# Reaching an acidic, valine-lined site on a bacterial glycosyltransferase

The target is a protein annotated as a glycosyltransferase involved in cell wall biosynthesis, from Microbacterium endophyticum; the chain studied may be one domain of it. Enzymes of this class transfer sugar units onto acceptor molecules. The binder is a nanobody, numbered here sequentially along the chain shown.

The site poses a mixed chemical problem. Small nonpolar helix residues and a valine-rich strand offer greasy surface, but acidic side chains surround them, and polar groups and tryptophans sit close by. A binder has to bury nonpolar surface without leaving charges unanswered.

Every effect on binding described here comes from a structure prediction model, as do the structures themselves; nothing was measured in a laboratory.

Target sequence: MSYLQALSAGVPTIALEGNAVADDVAAHETGVVVSDLAQVNDWLSREDEVQHWGAHARQRFEHAFSKEAWLLRITQVYKELVP

Starting binder sequence: QVQLQESGGGLVQAGGSLTLSCAVSGLIDSIKLMGWFRQAPGKEREFVAAILSASGRTYYTDSVKGRFTISRDNAKNTVFLQMNSLKPEDTAVYYCAATTRVITIGYYDEEVYGYWGQGTQVTVSS

Computed backbone of the complex, before any changes:
């Protein structure tokens, strides 16, 4: 499952340190970034954390990657180019 | 690189409050996680609190929840540990720590942190 697919479904991402999406996951709380997969067991038992990360995954998708978010960004670029 | 300097330690009566400061210098924009650890006499150093730079999310060891608050002052490049309702069990050398690694789990593990201060003594008398 790709990162964008996980975000759109509200599914938390487990990213290894150094993965291309790790910075986005950490910054937007769309899941967890781990150095060792053994650490994953700890977060699977934390239902409130899982709900938190899932909600943030959906919010990240809505604000950055939806059709509406894309239209907003391209409109802003045009505004910055026209004095 | 990154340099950390703790201050604010001292002697305080049980039930009292104390604020520790950690002044951060060097490549401060590269810091992704800051934490406080403590080491009581004869014990291993233990995790106290952490703050993620990007999200501002905080974590605490169970014994300090509700009494300690970690925070960051972006204007002063300083991390704080507000300690309230202090107990004799809180007596320890407190260390500020930082890492440039992008991780969100493992904040409690001292091996994650590559930069450490020299420590400040906190003594809580009964």
């Amino acid at each position: 499952m790709s990162y964008l697919q996980a975000l759109s479904a509200g599914v938390p991402t487990i990213a290894l340190e150094g993965n291309a999406v790790a910075d986005d996951v950490a910054a937007h709380e769309t899941g967890v970034v781990v150095s060792d997969l053994a650490q994953v067991n700890d977060w699977l038992s934390r239902e409130d954390e899982v709900q938190h990360w899932g909600a943030h995954a959906r919010q990240r998708f809505e604000h950055a990657f939806s059709k509406e978010a894309w239209l907003l960004r391209i409109t802003q670029v045009y505004k910055e180019l026209v004095p | 690189q990154v340099q950390l300097q703790e201050s604010g330690g001292g002697l305080v009566q049980a039930g009292g409050s104390l604020t520790l400061s950690c002044a951060v210098s060097g490549l401060i924009d590269s810091i992704k996680l800051m934490g406080w650890f403590r080491q009581a006499p004869g014990k291993e150093r233990e995790f106290v609190a952490a703050i993620l730079s990007a999200s501002g999310r905080t974590y605490y060891t169970d014994s300090v929840k509700g009494r300690f608050t970690i925070s960051r002052d972006n204007a002063k490049n300083t991390v704080f540990l507000q300690m309230n309702s202090l107990k004799p069990e809180d007596t320890a050398v407190y260390y500020c720590a930082a890492t440039t690694r992008v991780i969100t789990i493992g904040y409690y593990d001292e091996e994650v942190y590559g930069y450490w201060g020299q420590g400040t003594q906190v003594t809580v008398s009964s």

In the starting model, CDR2 of the binder lay near target residues Ala27, Glu29, Glu49 and His52. CDR3 ran from Glu17 past Ala22, Asp23 and Ala26 to the strand Val32-Val33-Val34, ending near Gln39. Each step below changed the parent sequence, meaning the best design up to that point.

## The acidic rim and the strand edge

The opening step combined Ala54Glu, Arg101Trp and Tyr107Arg. In the parent sequence, Ala54 in CDR2 touched target Ala27, Arg101 in CDR3 formed a salt bridge with target Glu17, and Tyr107 had no steady contact. Predicted binding to the target after the three mutations: much reduced, tentatively. The model settled on no reliable placement for the new side chains. One likely factor is charge, since the set removed a positive partner for Glu17 and added a negative residue near an acidic surface. The parent sequence stayed as it was.

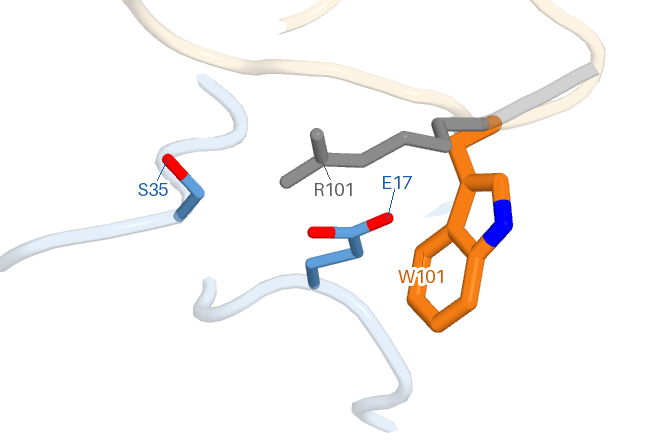
Close-up of Arg101Trp laid onto the parent pose, with the old side chain gray, the new one orange and target residues Glu17 and Ser35 blue. The close-ups each come from a single predicted structure, whose polar contacts are dashed; some don't hold up in repeat predictions, and the text doesn't count them.

The next step joined Ser55Gly, Ile105Ser and Gly106Leu. Ser55 had rested against target Glu29; Ile105 had packed on Val32, Val34 and Gln39 and shared a backbone-to-backbone hydrogen bond with Val33; Gly106 had only grazed Gln39. The combination was a predicted loss for binding. No trustworthy pose emerged, so the contacts cannot say why. Swapping a nonpolar isoleucine for a small polar serine beside valines may have contributed. The mutations were dropped.

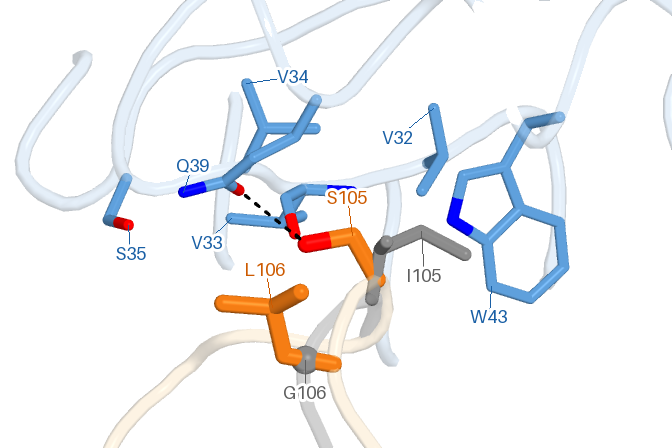
Close-up of Ile105Ser and Gly106Leu beside target residues Val32, Val33, Val34, Ser35, Gln39 and Trp43.

Arg57Ile was then tested alone. Arg57 in CDR2 had packed on target Glu29, formed a salt bridge with Glu49 and hydrogen-bonded to His52. Arg57Ile was scored, and the predicted verdict was a loss. The isoleucine had no dependable modelled position. It carries no charge, so it could not have replaced the salt bridge, which probably mattered here. Arg57 was kept.

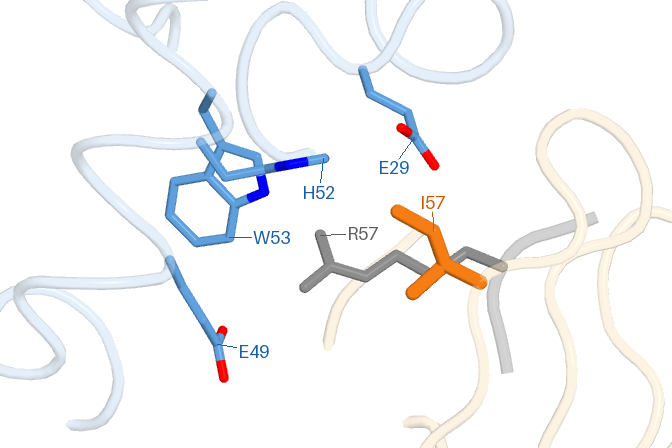
Close-up of Arg57Ile near target residues Glu29, Glu49, His52 and Trp53.

## The alanine patch and the Gln39 corner

This step brought together Ala54Leu, Thr99Ser and Gly106Val. Ala54 touched only target Ala27, Thr99 had no steady contact, and Gly106 barely reached Gln39. Predicted binding after the trio: improved, tentatively. Leu54 now packed on Asp23, Ala26 and Ala27, and Val106 packed on Gln39. Ser99 still touched nothing steadily, while the Ile105 backbone exchanged its bond with Val33 for one to Trp43. Larger nonpolar side chains probably covered more of the surface, though the three effects were not separated. All three mutations entered the parent sequence.

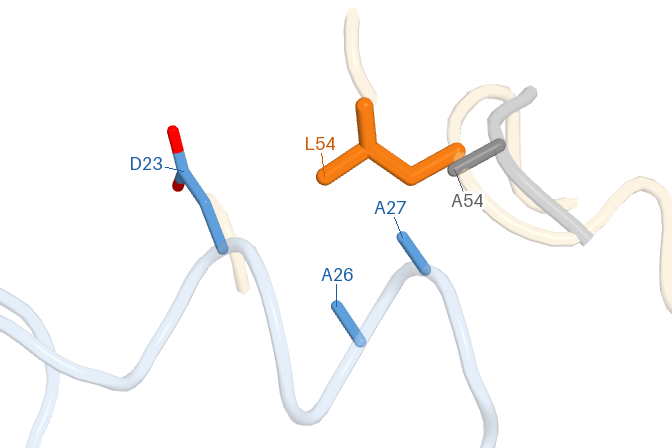
Close-up of Ala54Leu over target residues Asp23, Ala26 and Ala27.

Ser55Gln, Arg57Pro and Thr104Glu followed as a set. Ser55 now touched target Ala27 and Glu29, and Arg57 formed salt bridges with Glu29 and Glu49. Thr104 packed on Ala26 and Val33, bonding to the Val33 backbone through both its own backbone and its side chain. The set was a large predicted loss for binding. The model gave no firm pose. Removing arginine's positive charge while adding a glutamate plausibly suited this acidic site poorly, but the shares of blame are unknown. The parent sequence was retained.

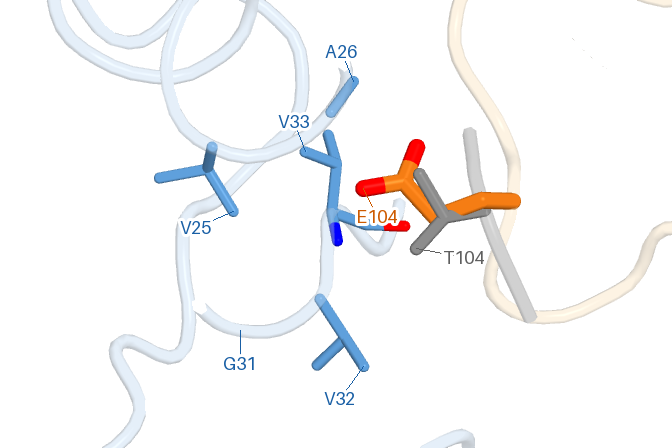
Close-up of Thr104Glu laid onto the parent pose, with target residues Val25, Ala26, Gly31, Val32 and Val33.

The following step paired Ile103Met with Val106Trp. Ile103 had packed on target Glu17, and Val106 on Gln39. The pair was scored, and the predicted verdict was a heavy loss. Met103 nevertheless extended its contacts to Val34 and Ser35, and Trp106 gained a hydrogen bond to Gln39. Ile105, however, lost its packing on Gln39 and its backbone bond to Trp43. The bulk of the tryptophan may have disturbed its neighbor, but the pair was never split. Neither mutation was carried forward.

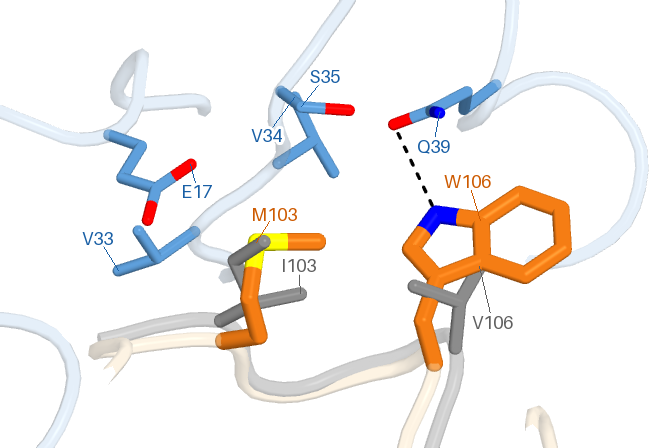
Close-up of Ile103Met and Val106Trp with target residues Glu17, Val33, Val34, Ser35 and Gln39.

Val106Gln and Tyr107Phe were tried next. Val106 packed on target Gln39, and Tyr107 packed on Trp43. Predicted binding after the two mutations: improved, tentatively. The Gln106 side chain kept its contact with Gln39 and added hydrogen bonds to both the backbone and the side chain of Ser35. Phe107 stayed against Trp43, as an aromatic residue can. The new polar contacts are the likelier source of the gain, although the pair was tested only together. Both joined the parent sequence.

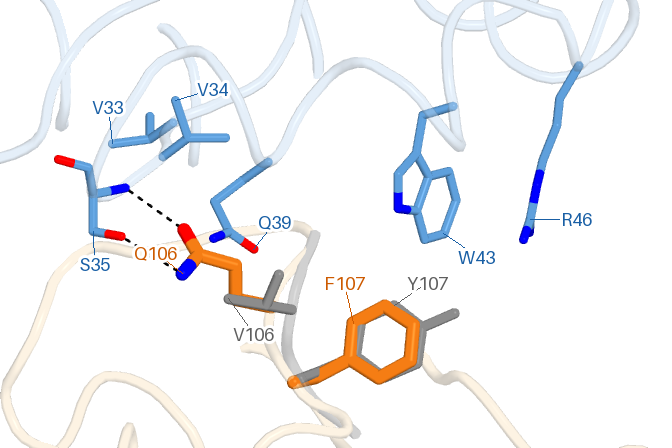
Close-up of Val106Gln and Tyr107Phe with target residues Val33, Val34, Ser35, Gln39, Trp43 and Arg46.

## The Glu17 side and the valine strand

Arg101Tyr was tested by itself. Arg101 packed on target Glu17 and formed a salt bridge with it. Arg101Tyr was a large predicted loss for binding. Tyr101 still packed on Glu17, and several neighboring residues even gained contacts, including Leu54 with Asp23. What disappeared was the salt bridge, so the missing positive charge is the most likely reason. Arg101 remained.

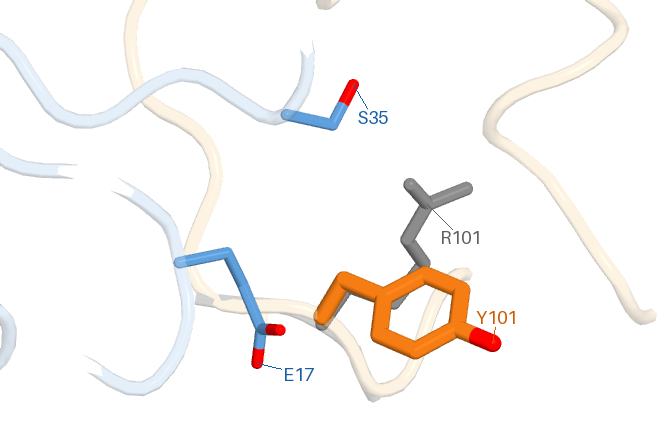
Close-up of Arg101Tyr facing target residues Glu17 and Ser35.

Ile105Thr was also a single mutation. Ile105 now packed on target Val32, Val34, Trp43 and Trp53. It was scored, and the predicted verdict was a loss. Thr105 held on to Val32, Val34 and Trp43 but no longer reached Trp53, and Gln106 exchanged its bond to the Ser35 backbone for one to Gln39. Threonine is smaller and more polar than isoleucine, which probably suited this nonpolar surface less well. Ile105 was kept.

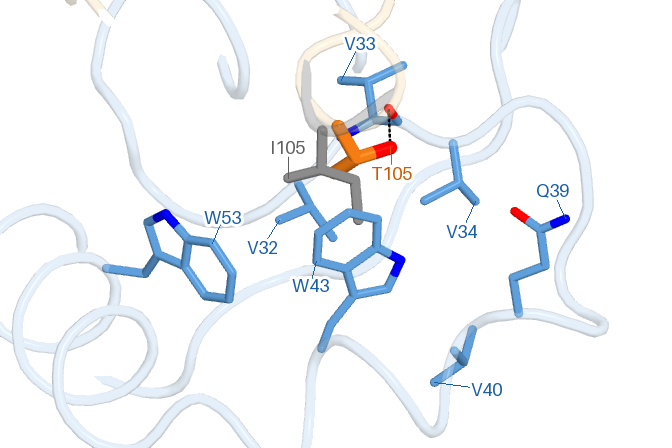
Close-up of Ile105Thr with target residues Val32, Val33, Val34, Gln39, Val40, Trp43 and Trp53.

Ile103Ser changed the residue that packed on target Glu17 from the middle of CDR3. Predicted binding after this mutation: much reduced, tentatively. Ser103 made only glancing contact with Glu17 and Val33, and Ile105 lost its packing on Trp53. The short side chain probably left too little nonpolar surface to bury. The parent sequence did not change.

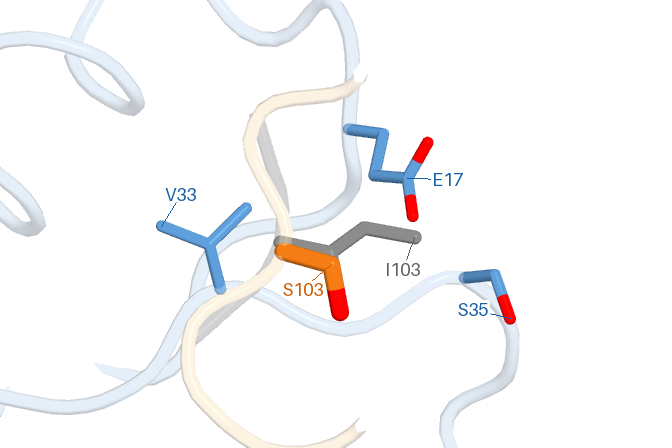
Close-up of Ile103Ser with target residues Glu17, Val33 and Ser35.

Next came Leu33Arg with Ile103Leu. Leu33 in CDR1 had no steady target contact, while Ile103 packed on Glu17. Together they were predicted to be binding-neutral. Arg33 still touched nothing steadily, yet Leu103 packed on Glu17, Val33, Val34 and Ser35. The contacts do not explain why this broader reach brought no net benefit. The pair was not adopted.

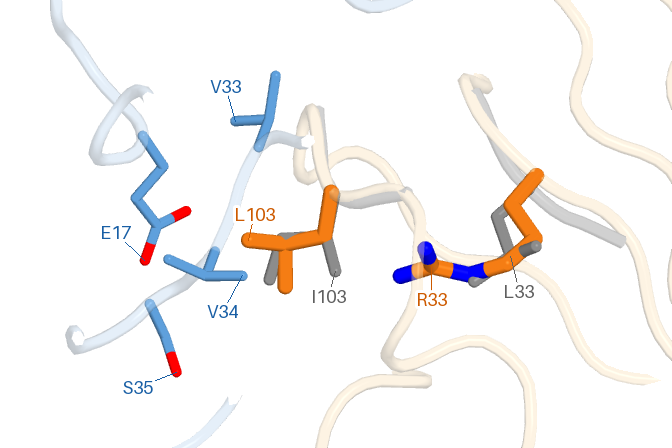
Close-up of Ile103Leu, tested with Leu33Arg, near target residues Glu17, Val33, Val34 and Ser35.

Ser55Arg and Thr104Ala were combined in another step. Ser55 touched target Ala27 and Glu29; Thr104 packed on Ala26 and Val33 and held the Val33 backbone. The pair was scored, and the predicted verdict was a heavy loss. No dependable pose was returned. Alanine cannot make the side-chain hydrogen bond that threonine made, a plausible part of the cost, but the role of Arg55 is unresolved. Both original residues stayed.

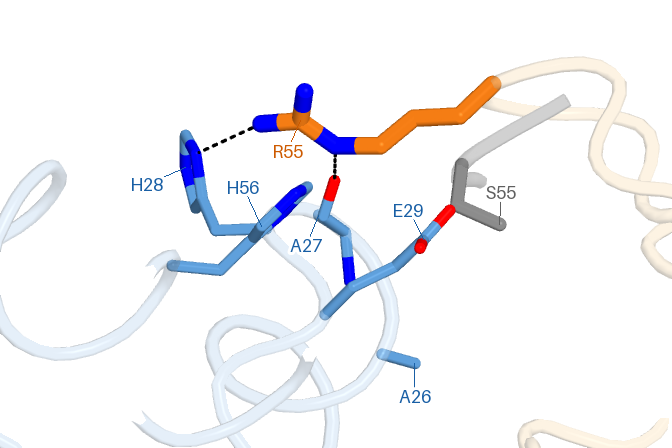
Close-up of Ser55Arg near target residues Ala26, Ala27, His28, Glu29 and His56.

Ile103Leu was then tested without any partner. Ile103 still packed only on target Glu17. Predicted binding after Ile103Leu: improved, tentatively. Leu103 packed on Glu17, Val34 and Ser35, and Leu54 regained Asp23, while Val102 let go of Ala22. Leucine's differently branched side chain probably spread over more of the strand. Set against the earlier pair, this suggests that Leu33Arg had offset a benefit. Leu103 entered the parent sequence.

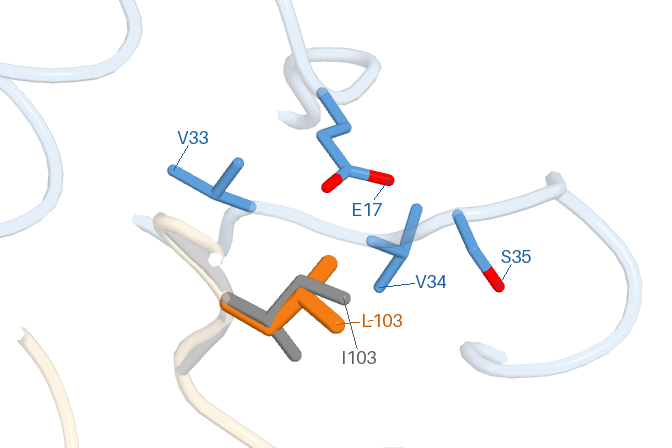
Close-up of Ile103Leu alone, with target residues Glu17, Val33, Val34 and Ser35.

## Ser35, the alanine patch and the tryptophans

Gln106Gly and Val112Asn were introduced together. Gln106 packed on target Gln39 and hydrogen-bonded to Ser35 through its side chain; Val112 had no steady contact. The pair was a large predicted loss for binding. Gly106 made no steady contact, Asn112 gained none, and Ile105 lost Trp53. Glycine has no side chain with which to hold Ser35, a likely contributor. The parent sequence stood.

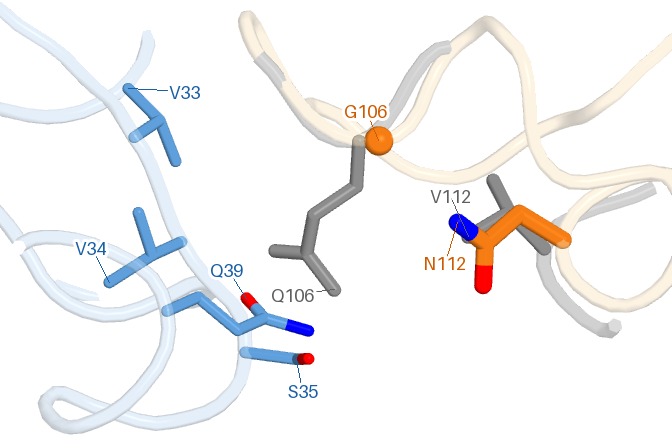
Close-up of Gln106Gly, tested with Val112Asn, near target residues Val33, Val34, Ser35 and Gln39.

Leu54Ala, Val102Ile and Gln106Gly formed the next set. Leu54 packed on target Asp23, Ala26 and Ala27, Val102 made only light contacts around Glu17 and the helix, and Gln106 held Ser35 and Gln39. The set was scored, and the predicted verdict was a heavy loss. Ala54 lost Asp23, Ile102 packed on Ala26, and Gly106 held nothing steadily. Ser55 also left Ala27, and Ile105 left Trp53. Two shortened side chains probably cost more than Ile102 returned. None was kept.

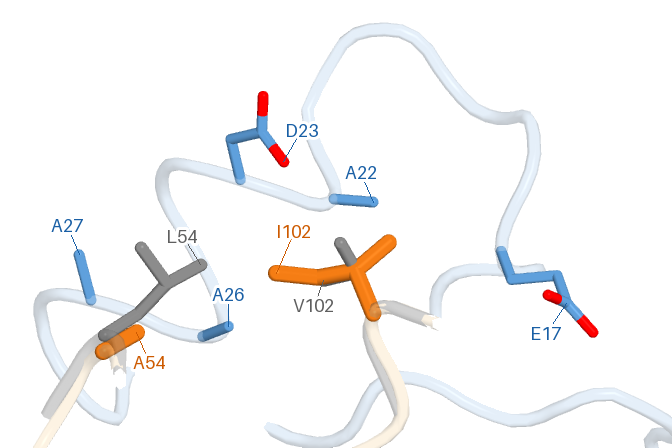
Close-up of Leu54Ala and Val102Ile with target residues Glu17, Ala22, Asp23, Ala26 and Ala27.

Ser55Ala, Gln106Thr and Tyr108Asn were then combined. Ser55 touched target Ala27 and Glu29, Gln106 held Ser35 and Gln39, and Tyr108 brushed Gln39 and Trp43. Predicted binding after the three: much reduced, tentatively. Ala55 kept only Glu29, Thr106 kept Gln39 but lost Ser35, and Asn108 had no steady contact. Arg57 regained a hydrogen bond to His52, but Arg101 no longer packed on Glu17. The lost polar contacts may matter, though no single mutation can be blamed. The parent sequence was unchanged.

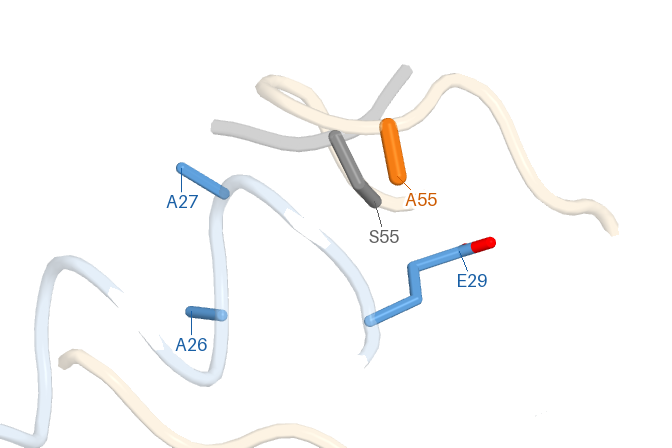
Close-up of Ser55Ala beside target residues Ala26, Ala27 and Glu29.

Leu54Ala and Gln106Gly were also tested as a pair, without Val102Ile. Their parent residues covered the alanine patch and held Ser35, respectively. The pair was a large predicted loss for binding. Ala54 kept only Ala27, and Gly106 had no steady contact. Ile105 gained Gln39 but lost Trp53. Less nonpolar cover and a missing polar side chain are both plausible causes, and they remain entangled. Both residues were restored.

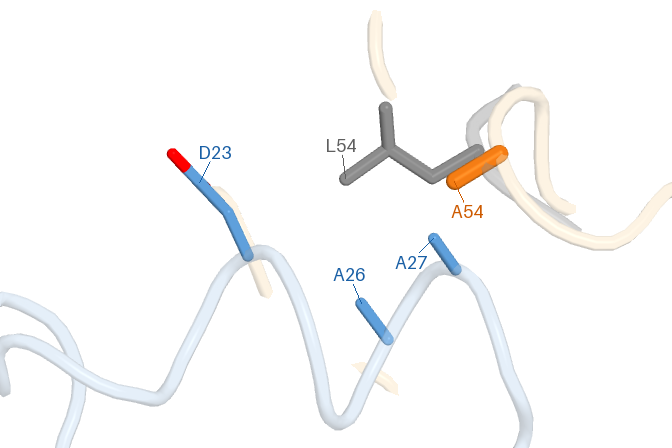
Close-up of Leu54Ala with target residues Asp23, Ala26 and Ala27.

Ser55His, Thr104Tyr and Ile105Val altered three contact residues at once: Ser55 on target Ala27 and Glu29, Thr104 at Val33, and Ile105 among the valines and tryptophans. The trio was scored, and the predicted verdict was a heavy loss. The model placed none of the new side chains reliably. Tyrosine is much larger than threonine and may not have fitted against the strand, but the contacts cannot confirm it. The parent sequence was kept.

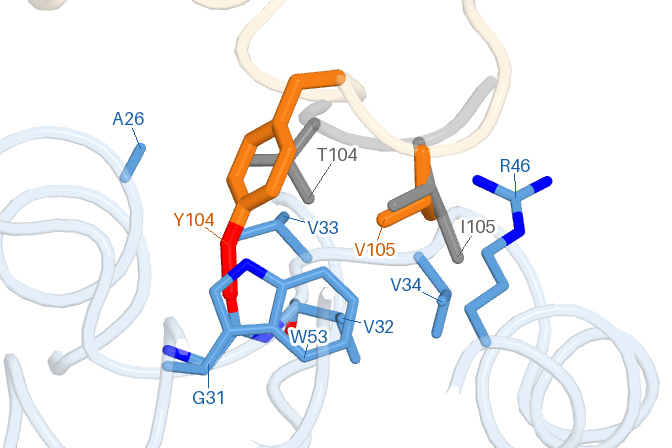
Close-up of Thr104Tyr and Ile105Val with target residues Ala26, Gly31, Val32, Val33, Val34, Arg46 and Trp53.

Another step joined Ser55Gly, Tyr59Phe and Ile105Leu. Ser55 touched target Ala27 and Glu29, Tyr59 skimmed Trp43 and Glu49, and Ile105 packed on Val32, Val34, Trp43 and Trp53. Predicted binding after the three: much reduced, tentatively. Leu105 kept all four of its partners, whereas Gly55 made only faint contacts and Phe59 lost its touch on Glu49. The weakened CDR2 contacts may have contributed, but the size of the drop is not explained. The mutations were set aside.

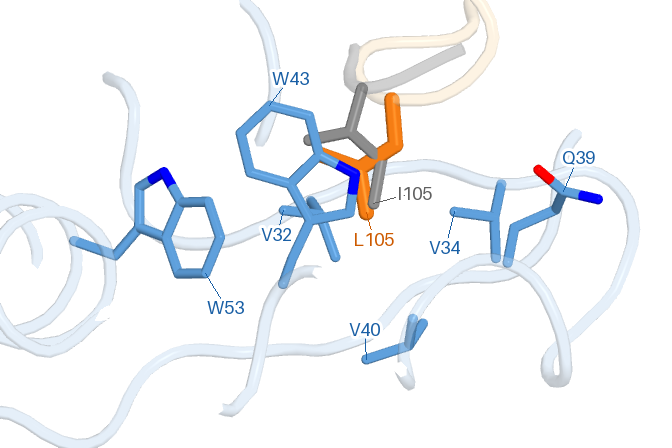
Close-up of Ile105Leu with target residues Val32, Val34, Gln39, Val40, Trp43 and Trp53.

## What this target wants from a binder

The best design overall was therefore the parent sequence that emerged from Ile103Leu. It differs from the start by Ala54Leu, Thr99Ser, Ile103Leu, Gly106Gln and Tyr107Phe, and its predicted binding was far better.

Final binder sequence: QVQLQESGGGLVQAGGSLTLSCAVSGLIDSIKLMGWFRQAPGKEREFVAAILSLSGRTYYTDSVKGRFTISRDNAKNTVFLQMNSLKPEDTAVYYCAASTRVLTIQFYDEEVYGYWGQGTQVTVSS

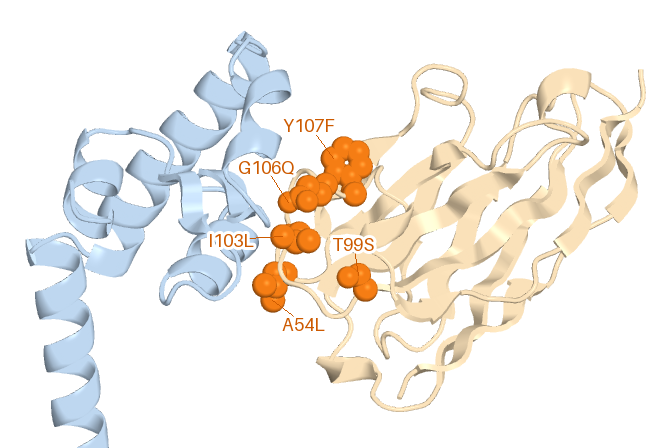
The whole final complex, with the target pale blue, the binder pale orange and the side chains that differ from the start shown as orange spheres.

The predictions favor a positive charge at both ends of the interface: Arg101 for target Glu17, and Arg57 for Glu29 and Glu49. Each was tested alone, and an uncharged replacement was predicted to be worse even when, as with Tyr101, packing survived.

Between them, the predictions favor nonpolar side chains of the right shape. Leu103 has the clearest support, since the leucine gained alone and serine lost alone. Ile105 suits the valines and tryptophans; threonine was worse alone, and leucine and valine appeared only in losing combinations. Leu54 seems to suit the alanine patch, though it was always changed alongside other residues.

Polar contacts matter too. Gln106 appears valuable for reaching Ser35 and Gln39, and Thr104 for holding the Val33 backbone, but neither was isolated. Ser55 is best left alone for now: every set that replaced it was predicted to be worse. Phe107 keeps an aromatic ring on Trp43, with its own contribution unknown.

What to avoid, on these predictions, is adding negative charge near the acidic rim, shortening the side chains that cover the strand, or judging a mutation by its contact count alone. Testing Leu54, Ser55, Thr104 and Gln106 one at a time would settle most of the remaining doubt.